Designing a minibinder against a DUF4332 domain-containing protein

The surface that the binder covered on its target, a DUF4332 domain-containing protein from Cyanobacterium, was mostly helical. Two patches rich in lysine and arginine accompanied a stretch of histidine, leucine, isoleucine and glutamine, so the site offered positive charge, nonpolar surface and hydrogen-bonding groups.

Target sequence: MSIAISDLPGMQKTDIDRLQNLGITNIQQLLVMGKNKQDRELLAQKMGVSPRYVHKWFALADLARLPSVGVEYCGLILHSGIISVAQLSQCNAPQLQKQILRLQVANLRRRDLCPSFSLVQSWIQEAKQDKDSNRFKA

Starting binder, 91 residues: GLEEAVEKVKPKSKEQAKKFLEAIKELAKEMGLDEDDVLPPGPFSDEDMSLDGIEVGFEEYLEFQLEALVPSGAKKFLEELLERLKKIQNQ

Predicted structure:
């Protein structure tokens, strides 16, 4: 089953509605419609938004494909500056976890909500095992 | 402010992105900061990323650093970094 675009973090309802009106209701459809720069720019034009928002939605959809990431963590990973599963596969797990911990303490004051080291390792290992990463390059 | 400066600093080429990363490393060393605390956690490889993707990723990374560093008292690092990155951007 594919994740609905309405479950992606940080998306405005008006943007979700417009995507649905264009026939884009799940992350797989979004990834197909935004698979290259020209398609993303055309989609942004149709949506009346900056192309950078479409690129962010595309990044969220790509990251959310990983089971240990999903909609729960795709936003946090993107915010760390990681825009694709391919890029995530090259990350250093201790470094990534340490930076996320620092951000969570600064913003949420909830250390217990920080992803564990083993969870971050799972993100990276799933990214390395992903067979579709070359199809959805950012 | 810093928020506005973060939005304006974007690499215009993959070469510029590499220079941005080197500037981050150099400034961290000068200020005695751990590189692992301030470097982007993932590489910006030429083959795997478009310039548009690198731009989005770098913007998110800078926003991340603004959120993480300013409360911790490392605001001076970010201020100096953005000044250096803007100079590189304008070359």
């Amino acid at each position: 089953m594919s994740i609905a675009i309405s479950d992606l973090p940080g998306m405005q309802k008006t943007d979700i509605d417009r995507l649905q009106n264009l026939g884009i209701t799940n992350i797989q459809q979004l990834l197909v419609m935004g698979k290259n720069k020209q398609d993303r720019e055309l989609l942004a034009q149709k949506m009346g938004v900056s192309p950078r928002y479409v690129h962010k939605w595309f990044a969220l959809a790509d990251l959310a494909r990983l089971p240990s990431v999903g909609v729960e963590y795709c936003g946090l990973i993107l915010h760390s500056g990681i825009i694709s599963v391919a890029q995530l596969s090259q990350c250093n797990a201790p470094q990534l976890q340490k930076q996320i911990l620092r951000l969570q303490v600064a913003n949420l004051r909830r250390r217990d909500l920080c992803p564990s080291f083993s969870l971050v390792q799972s993100w990276i290992q799933e990214a390395k095992q992903d067979k579709d990463s070359n199809r959805f390059k950012a | 402010g810093l928020e506005e400066a973060v939005e304006k600093v974007k690499p215009k080429s993959k070469e510029q992105a590499k220079k941005f990363l080197e500037a981050i490393k150099e400034l961290a060393k000068e200020m005695g900061l751990d590189e692992d605390d301030v470097l982007p956690p993932g590489p910006f490889s030429d083959e795997d990323m478009s310039l548009d993707g690198i731009e989005v990723g770098f913007e998110e990374y800078l926003e991340f650093q603004l959120e993480a560093l300013v409360p911790s008292g490392a605001k001076k690092f970010l201020e100096e970094l953005l000044e250096r990155l803007k100079k590189i951007q304008n070359q």

The binder's long loop placed D34 and D37 against target K98 and ran past target Q87, Q95 and Q99. Its third helix set E59 and E60 against target R52 and K56, and F64 against target H79 and L103. All structures and binding effects described here were computed rather than measured, so however plausible, they remain predictions. Each mutant was made from, and compared with, the best design so far, called the incumbent.

The first mutant was G42S+V56A. Binder G42, in the loop, only grazed target Q87 and C91, while V56, in the third helix, rested against target H55 and K56. The predicted interaction lost a great deal of strength against the incumbent. No reliable bound structure emerged. Shortening the valine may have removed useful packing, or serine may have restricted a loop that needed glycine's flexibility.

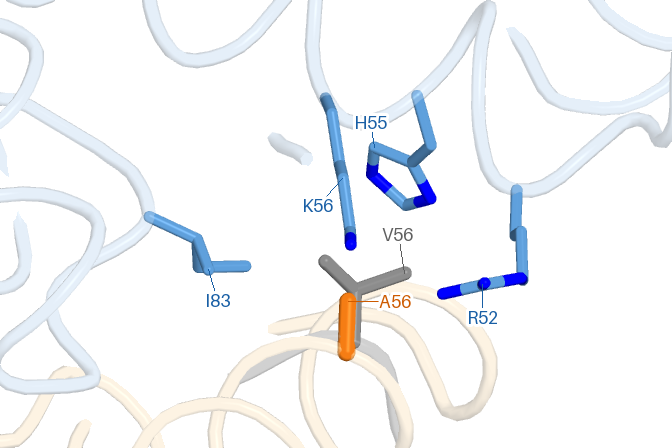
V56A laid onto the earlier pose, with the old side chain gray, the new one orange, and target R52, H55, K56 and I83 blue. The close-ups each come from a single predicted structure, whose polar contacts are dashed; the text goes by what most predictions agree on, which may be fewer bonds.

In E47I+Q65R, the binder's loop residue E47 had no lasting contact with the target, and Q65, in the third helix, hydrogen-bonded to target R102. The pair was predicted to be highly detrimental to binding. I47 leaned on target Q87, but R65 found no stable partner, and binder E67 lost its hydrogen bond to target H79. Arginine may have been a poor match so near the positive target R102, although its effect was not isolated.

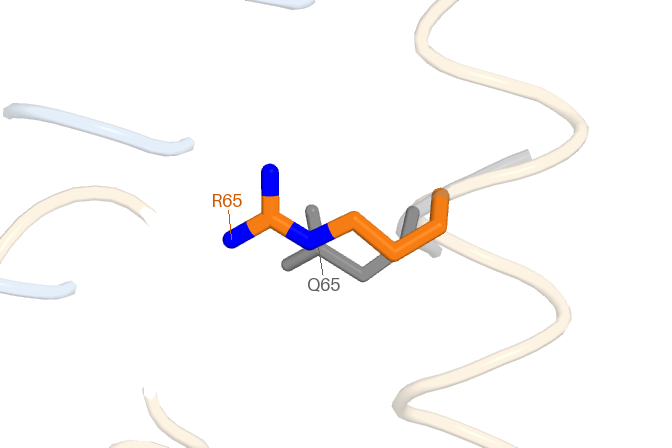
Q65R, with the old binder laid onto the new pose and no target residue near enough to draw.

K10L+E63I replaced a binder loop lysine that had no regular partner and a third-helix glutamate that just brushed target H79. It appeared to improve predicted binding, and became the incumbent. L10 only skimmed target R52, and I63 made no persistent contact. Elsewhere, binder E7 gained a salt bridge to target R52, and binder P41 and F44 settled against target Q99 and Q87. Removing a positive charge near that arginine may have helped, but neither replacement could be credited alone.

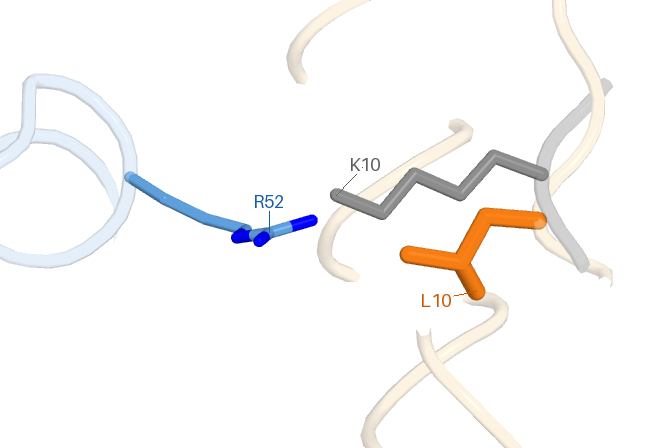
K10L beside target R52.

E59F changed a third-helix glutamate that now formed salt bridges with target R52 and K56. The computed consequence was greatly weakened binding. The phenylalanine lay against target R52, but the bridges were gone, and the binder's loop lost backbone hydrogen bonds to target Q87 and Q95. An aromatic ring can stack on arginine, yet here that seemed a poor substitute for an opposite charge.

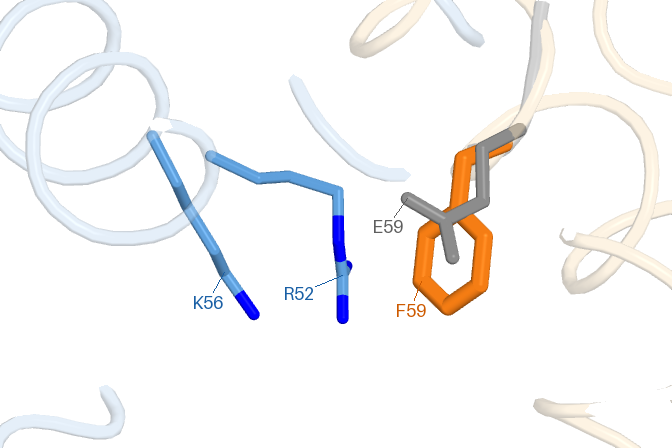
E59F with target R52 and K56.

F64Y+Q65R altered neighbours in the third helix, where F64 sat against target H79 and L103 and Q65 lightly touched target Q99. The modelled interaction lost strength against the incumbent. Y64 kept target H79 but left L103, while R65 reached that leucine and hydrogen-bonded to target Q99. Tyrosine's hydroxyl may have suited this partly nonpolar spot poorly, or the added positive charge may again have carried a cost.

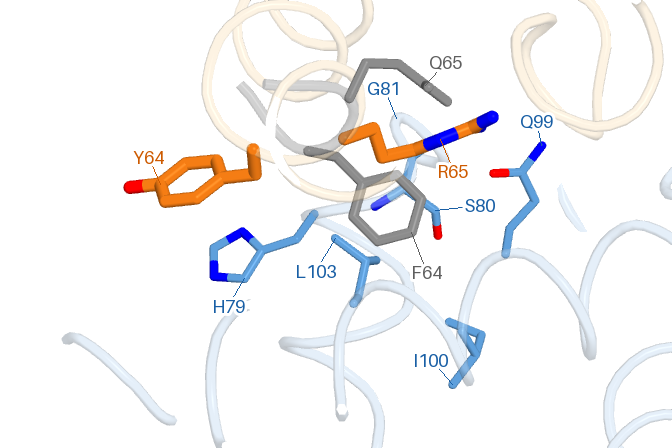
F64Y+Q65R among target H79, S80, G81, Q99, I100 and L103.

In L39S+G53L, binder loop residue L39 made backbone hydrogen bonds to target Q95 and Q99, and G53, in the third helix, scarcely reached target H55, I83 and A138. The pair was expected to be detrimental to binding. L53 nestled against target R40, H55, F58 and I83, but S39 lost the bond to target Q95, and binder E59 lost its bridge to target K56. The new bulk may have shifted the helix at the expense of existing contacts.

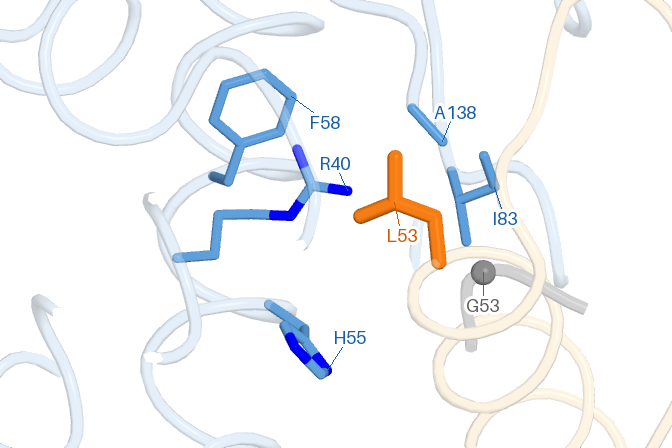
G53L with target R40, H55, F58, I83 and A138.

F64P, made alone, replaced the binder ring that lay on target H79 and L103. It appeared to impair binding in the prediction. Proline still met target H79 but not L103, and new backbone hydrogen bonds from the loop did not compensate. Proline can distort a helix, but tyrosine had lost the same leucine contact, suggesting that this nonpolar packing mattered.

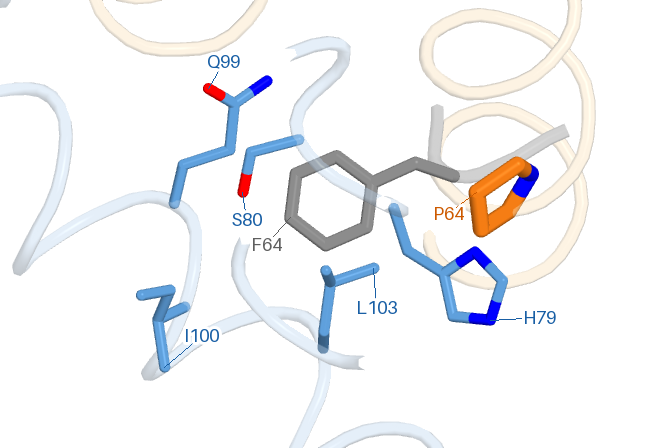
F64P near target H79, S80, Q99, I100 and L103.

D37S changed a binder loop aspartate that formed salt bridges with target K98 and R102, and also met the arginine through packing and a backbone hydrogen bond. The predicted consequence was weakened binding. Serine retained only the backbone bond, and binder S50 lost its hydrogen bonds to target A138. Although polar contacts appeared elsewhere, a neutral hydroxyl probably could not stand in for a carboxylate at this basic patch.

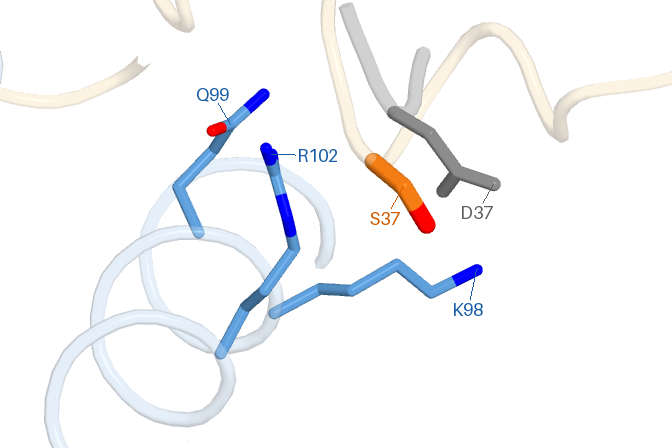
D37S with target K98, Q99 and R102.

G57S+A68K enlarged two small residues of the third helix. G57 had marginal contact with target G81 and I83, and A68 rested on target R102 and L103. The computed interaction was far weaker than the incumbent's. The binder could not be placed with confidence, so any explanation was tentative: lysine may have been repelled by target R102, or serine may have crowded the target's loop.

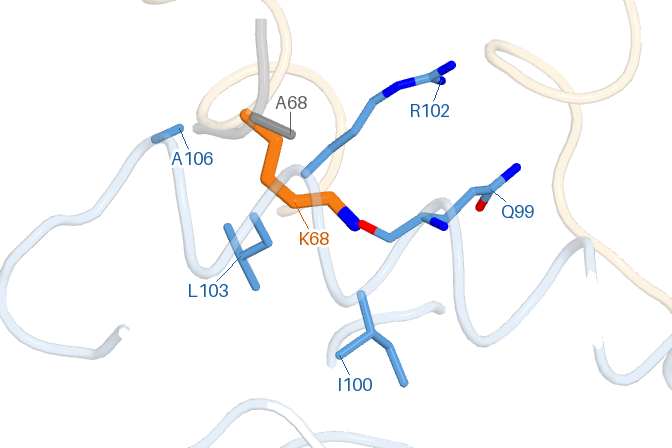
A68K laid onto the earlier pose, with target Q99, I100, R102, L103 and A106.

E55Q+I63E neutralized binder E55, a third-helix residue salt-bridged to target R52, and restored glutamate at I63, which had no settled contact. This was likely, by the prediction, to be detrimental to binding. Q55 now only grazed target R52 and E63 grazed target H79, while the loop lost packing against target Q87 and Q99. The missing salt bridge was a plausible cause, though undoing the earlier replacement may also have contributed.

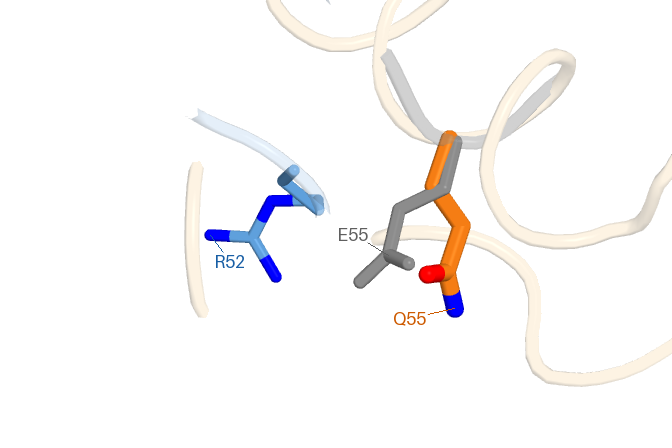
E55Q beside target R52.

E59Y returned to the binder glutamate that paired with target R52 and K56. It appeared to impair modelled binding severely. No dependable complex was obtained. Since phenylalanine and tyrosine had each been tried alone with a similar result, the simplest inference was that this position needed its negative charge, or had little room for a ring.

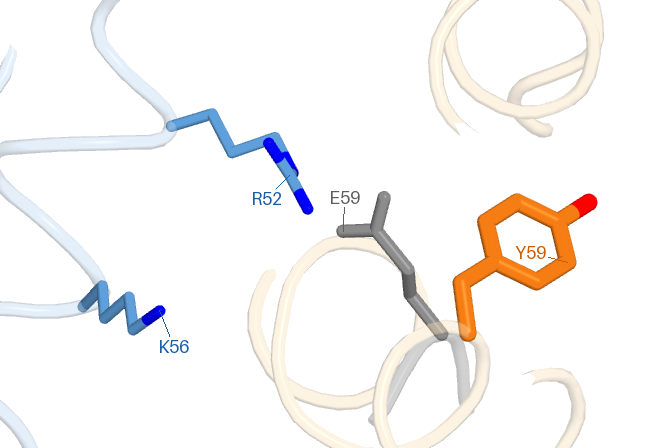
E59Y with target R52 and K56.

In E67L+A68N, both in the third helix, E67 had no consistent partner in the incumbent, and A68 lay against target R102 and L103. The expected consequence was much weaker binding. There was no trustworthy structure from which to read contacts. Asparagine may have put a polar amide against the target's leucine, while E67L removed an acid near a generally basic surface.

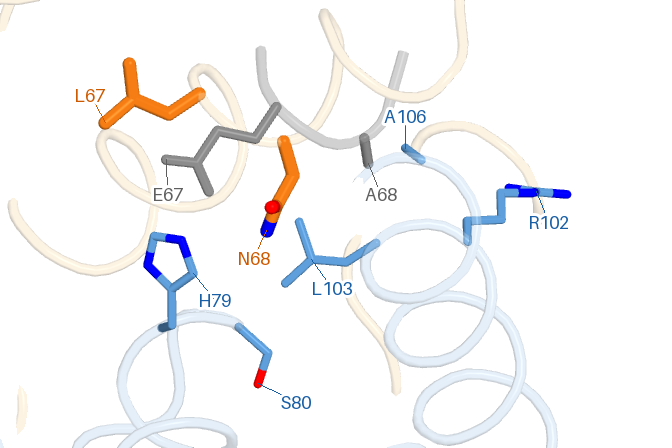
E67L+A68N laid onto the earlier pose, with target H79, S80, R102, L103 and A106.

E60K reversed the charge of a third-helix residue that bridged to target K56, rested on target L78 and H79, and hydrogen-bonded to that histidine. The predicted interaction lost much of its strength against the incumbent. K60 kept the packing but lost the hydrogen bond, and now faced target K56 with a like charge. Binder S50 also lost its bonds to target A138. Turning attraction into repulsion was the likely reason.

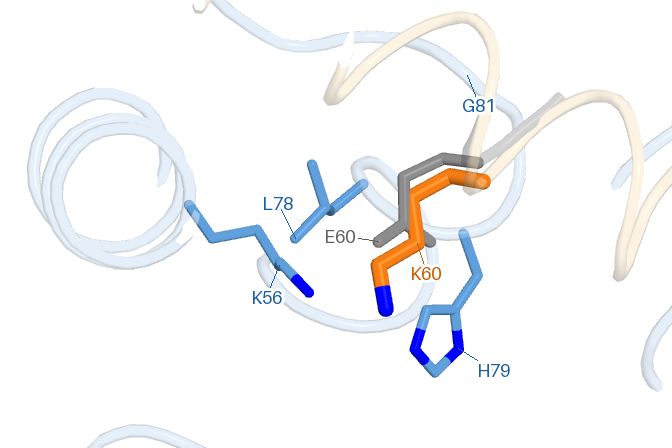
E60K with target K56, L78, H79 and G81.

A68I put a larger, branched side chain where the binder's alanine met target R102 and L103. It was predicted to be beneficial for binding, and joined K10L+E63I in a new incumbent. I68 kept the same partners, and binder F64 gained contact with target I100, although binder D37 lost its salt bridge to target R102. Isoleucine probably covered the leucine and the arginine's hydrocarbon stem more fully, without the charge of lysine or the polarity of asparagine.

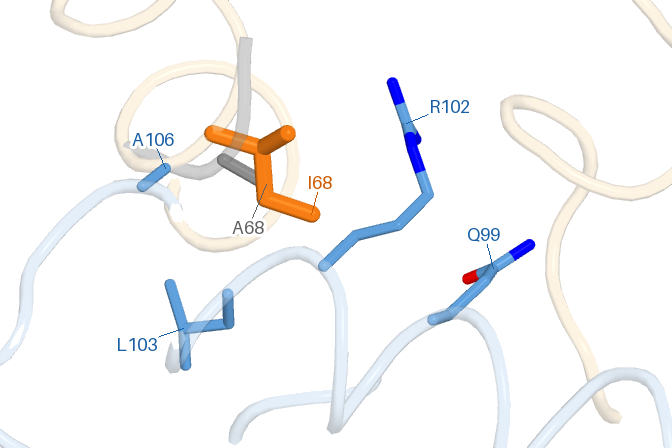
A68I with target Q99, R102, L103 and A106.

In D36E+E67I, binder loop residue D36 lay on target Q95 and made a backbone hydrogen bond to target Q99. Binder E67 now hydrogen-bonded to target H79 and had a backbone bond to target N107. The pair appeared to impair computed binding sharply. No convincing bound arrangement was found. Isoleucine could not have supplied glutamate's bond to the histidine, but the longer acid in the loop might equally have been responsible.

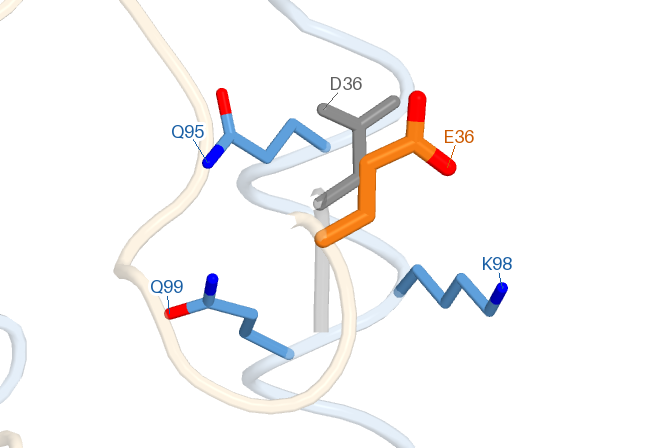
D36E laid onto the earlier pose, with target Q95, K98 and Q99.

E7V+V56E exchanged residue types between binder E7, in the first helix and bridged to target R52, and binder V56, which sat against target H55 and K56. The predicted consequence was greatly weakened binding. The binder's placement was left uncertain. Losing the bridge or the valine's compact nonpolar contact could each explain this, and an acid introduced near basic residues evidently did not make up for it.

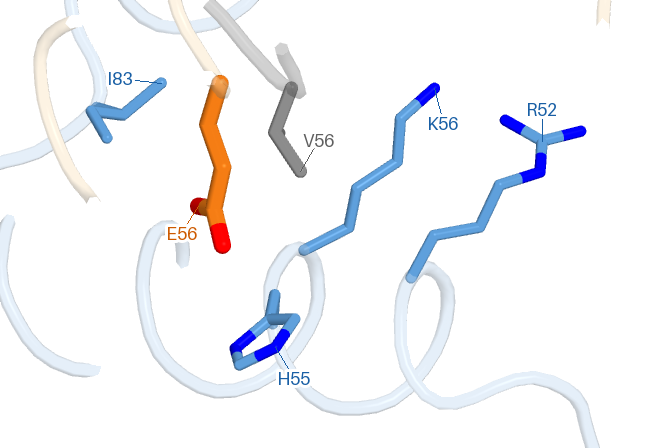
V56E with target R52, H55, K56 and I83.

The best design overall carried K10L+E63I+A68I. It was predicted to bind far better than the starting design, with a confidently modelled interface.

Final binder: GLEEAVEKVLPKSKEQAKKFLEAIKELAKEMGLDEDDVLPPGPFSDEDMSLDGIEVGFEEYLIFQLEILVPSGAKKFLEELLERLKKIQNQ

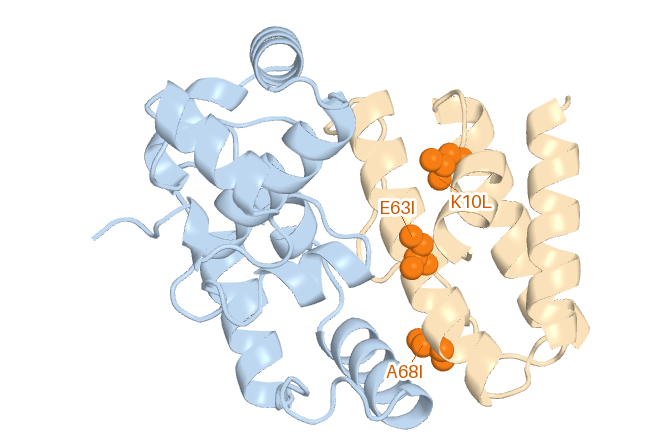
The whole final complex, with the target pale blue, the binder pale orange, and side chains that differ from the start as orange spheres.

The predictions favored a binder that met this target's basic patches with well-placed acids. The clearest evidence, from single replacements, supported binder E59 against target R52 and K56, binder E60 against target K56 and H79, and binder D37 near target K98 and R102. Binder E7 and E55 also seemed useful near target R52, though they were changed only in pairs.

They also favored nonpolar side chains around target L103, namely phenylalanine at binder position 64 and isoleucine at 68. Less directly, they supported keeping binder V56 and E67, along with the loop's backbone hydrogen bonds to target Q87, Q95 and Q99. They disfavored aromatic rings at binder position 59, lysine at 60 and proline at 64, and possibly positive charge at 65 or charged and polar groups at 68. Extra packing did not by itself ensure better predicted binding, particularly when salt bridges to target R52 or K56 were lost.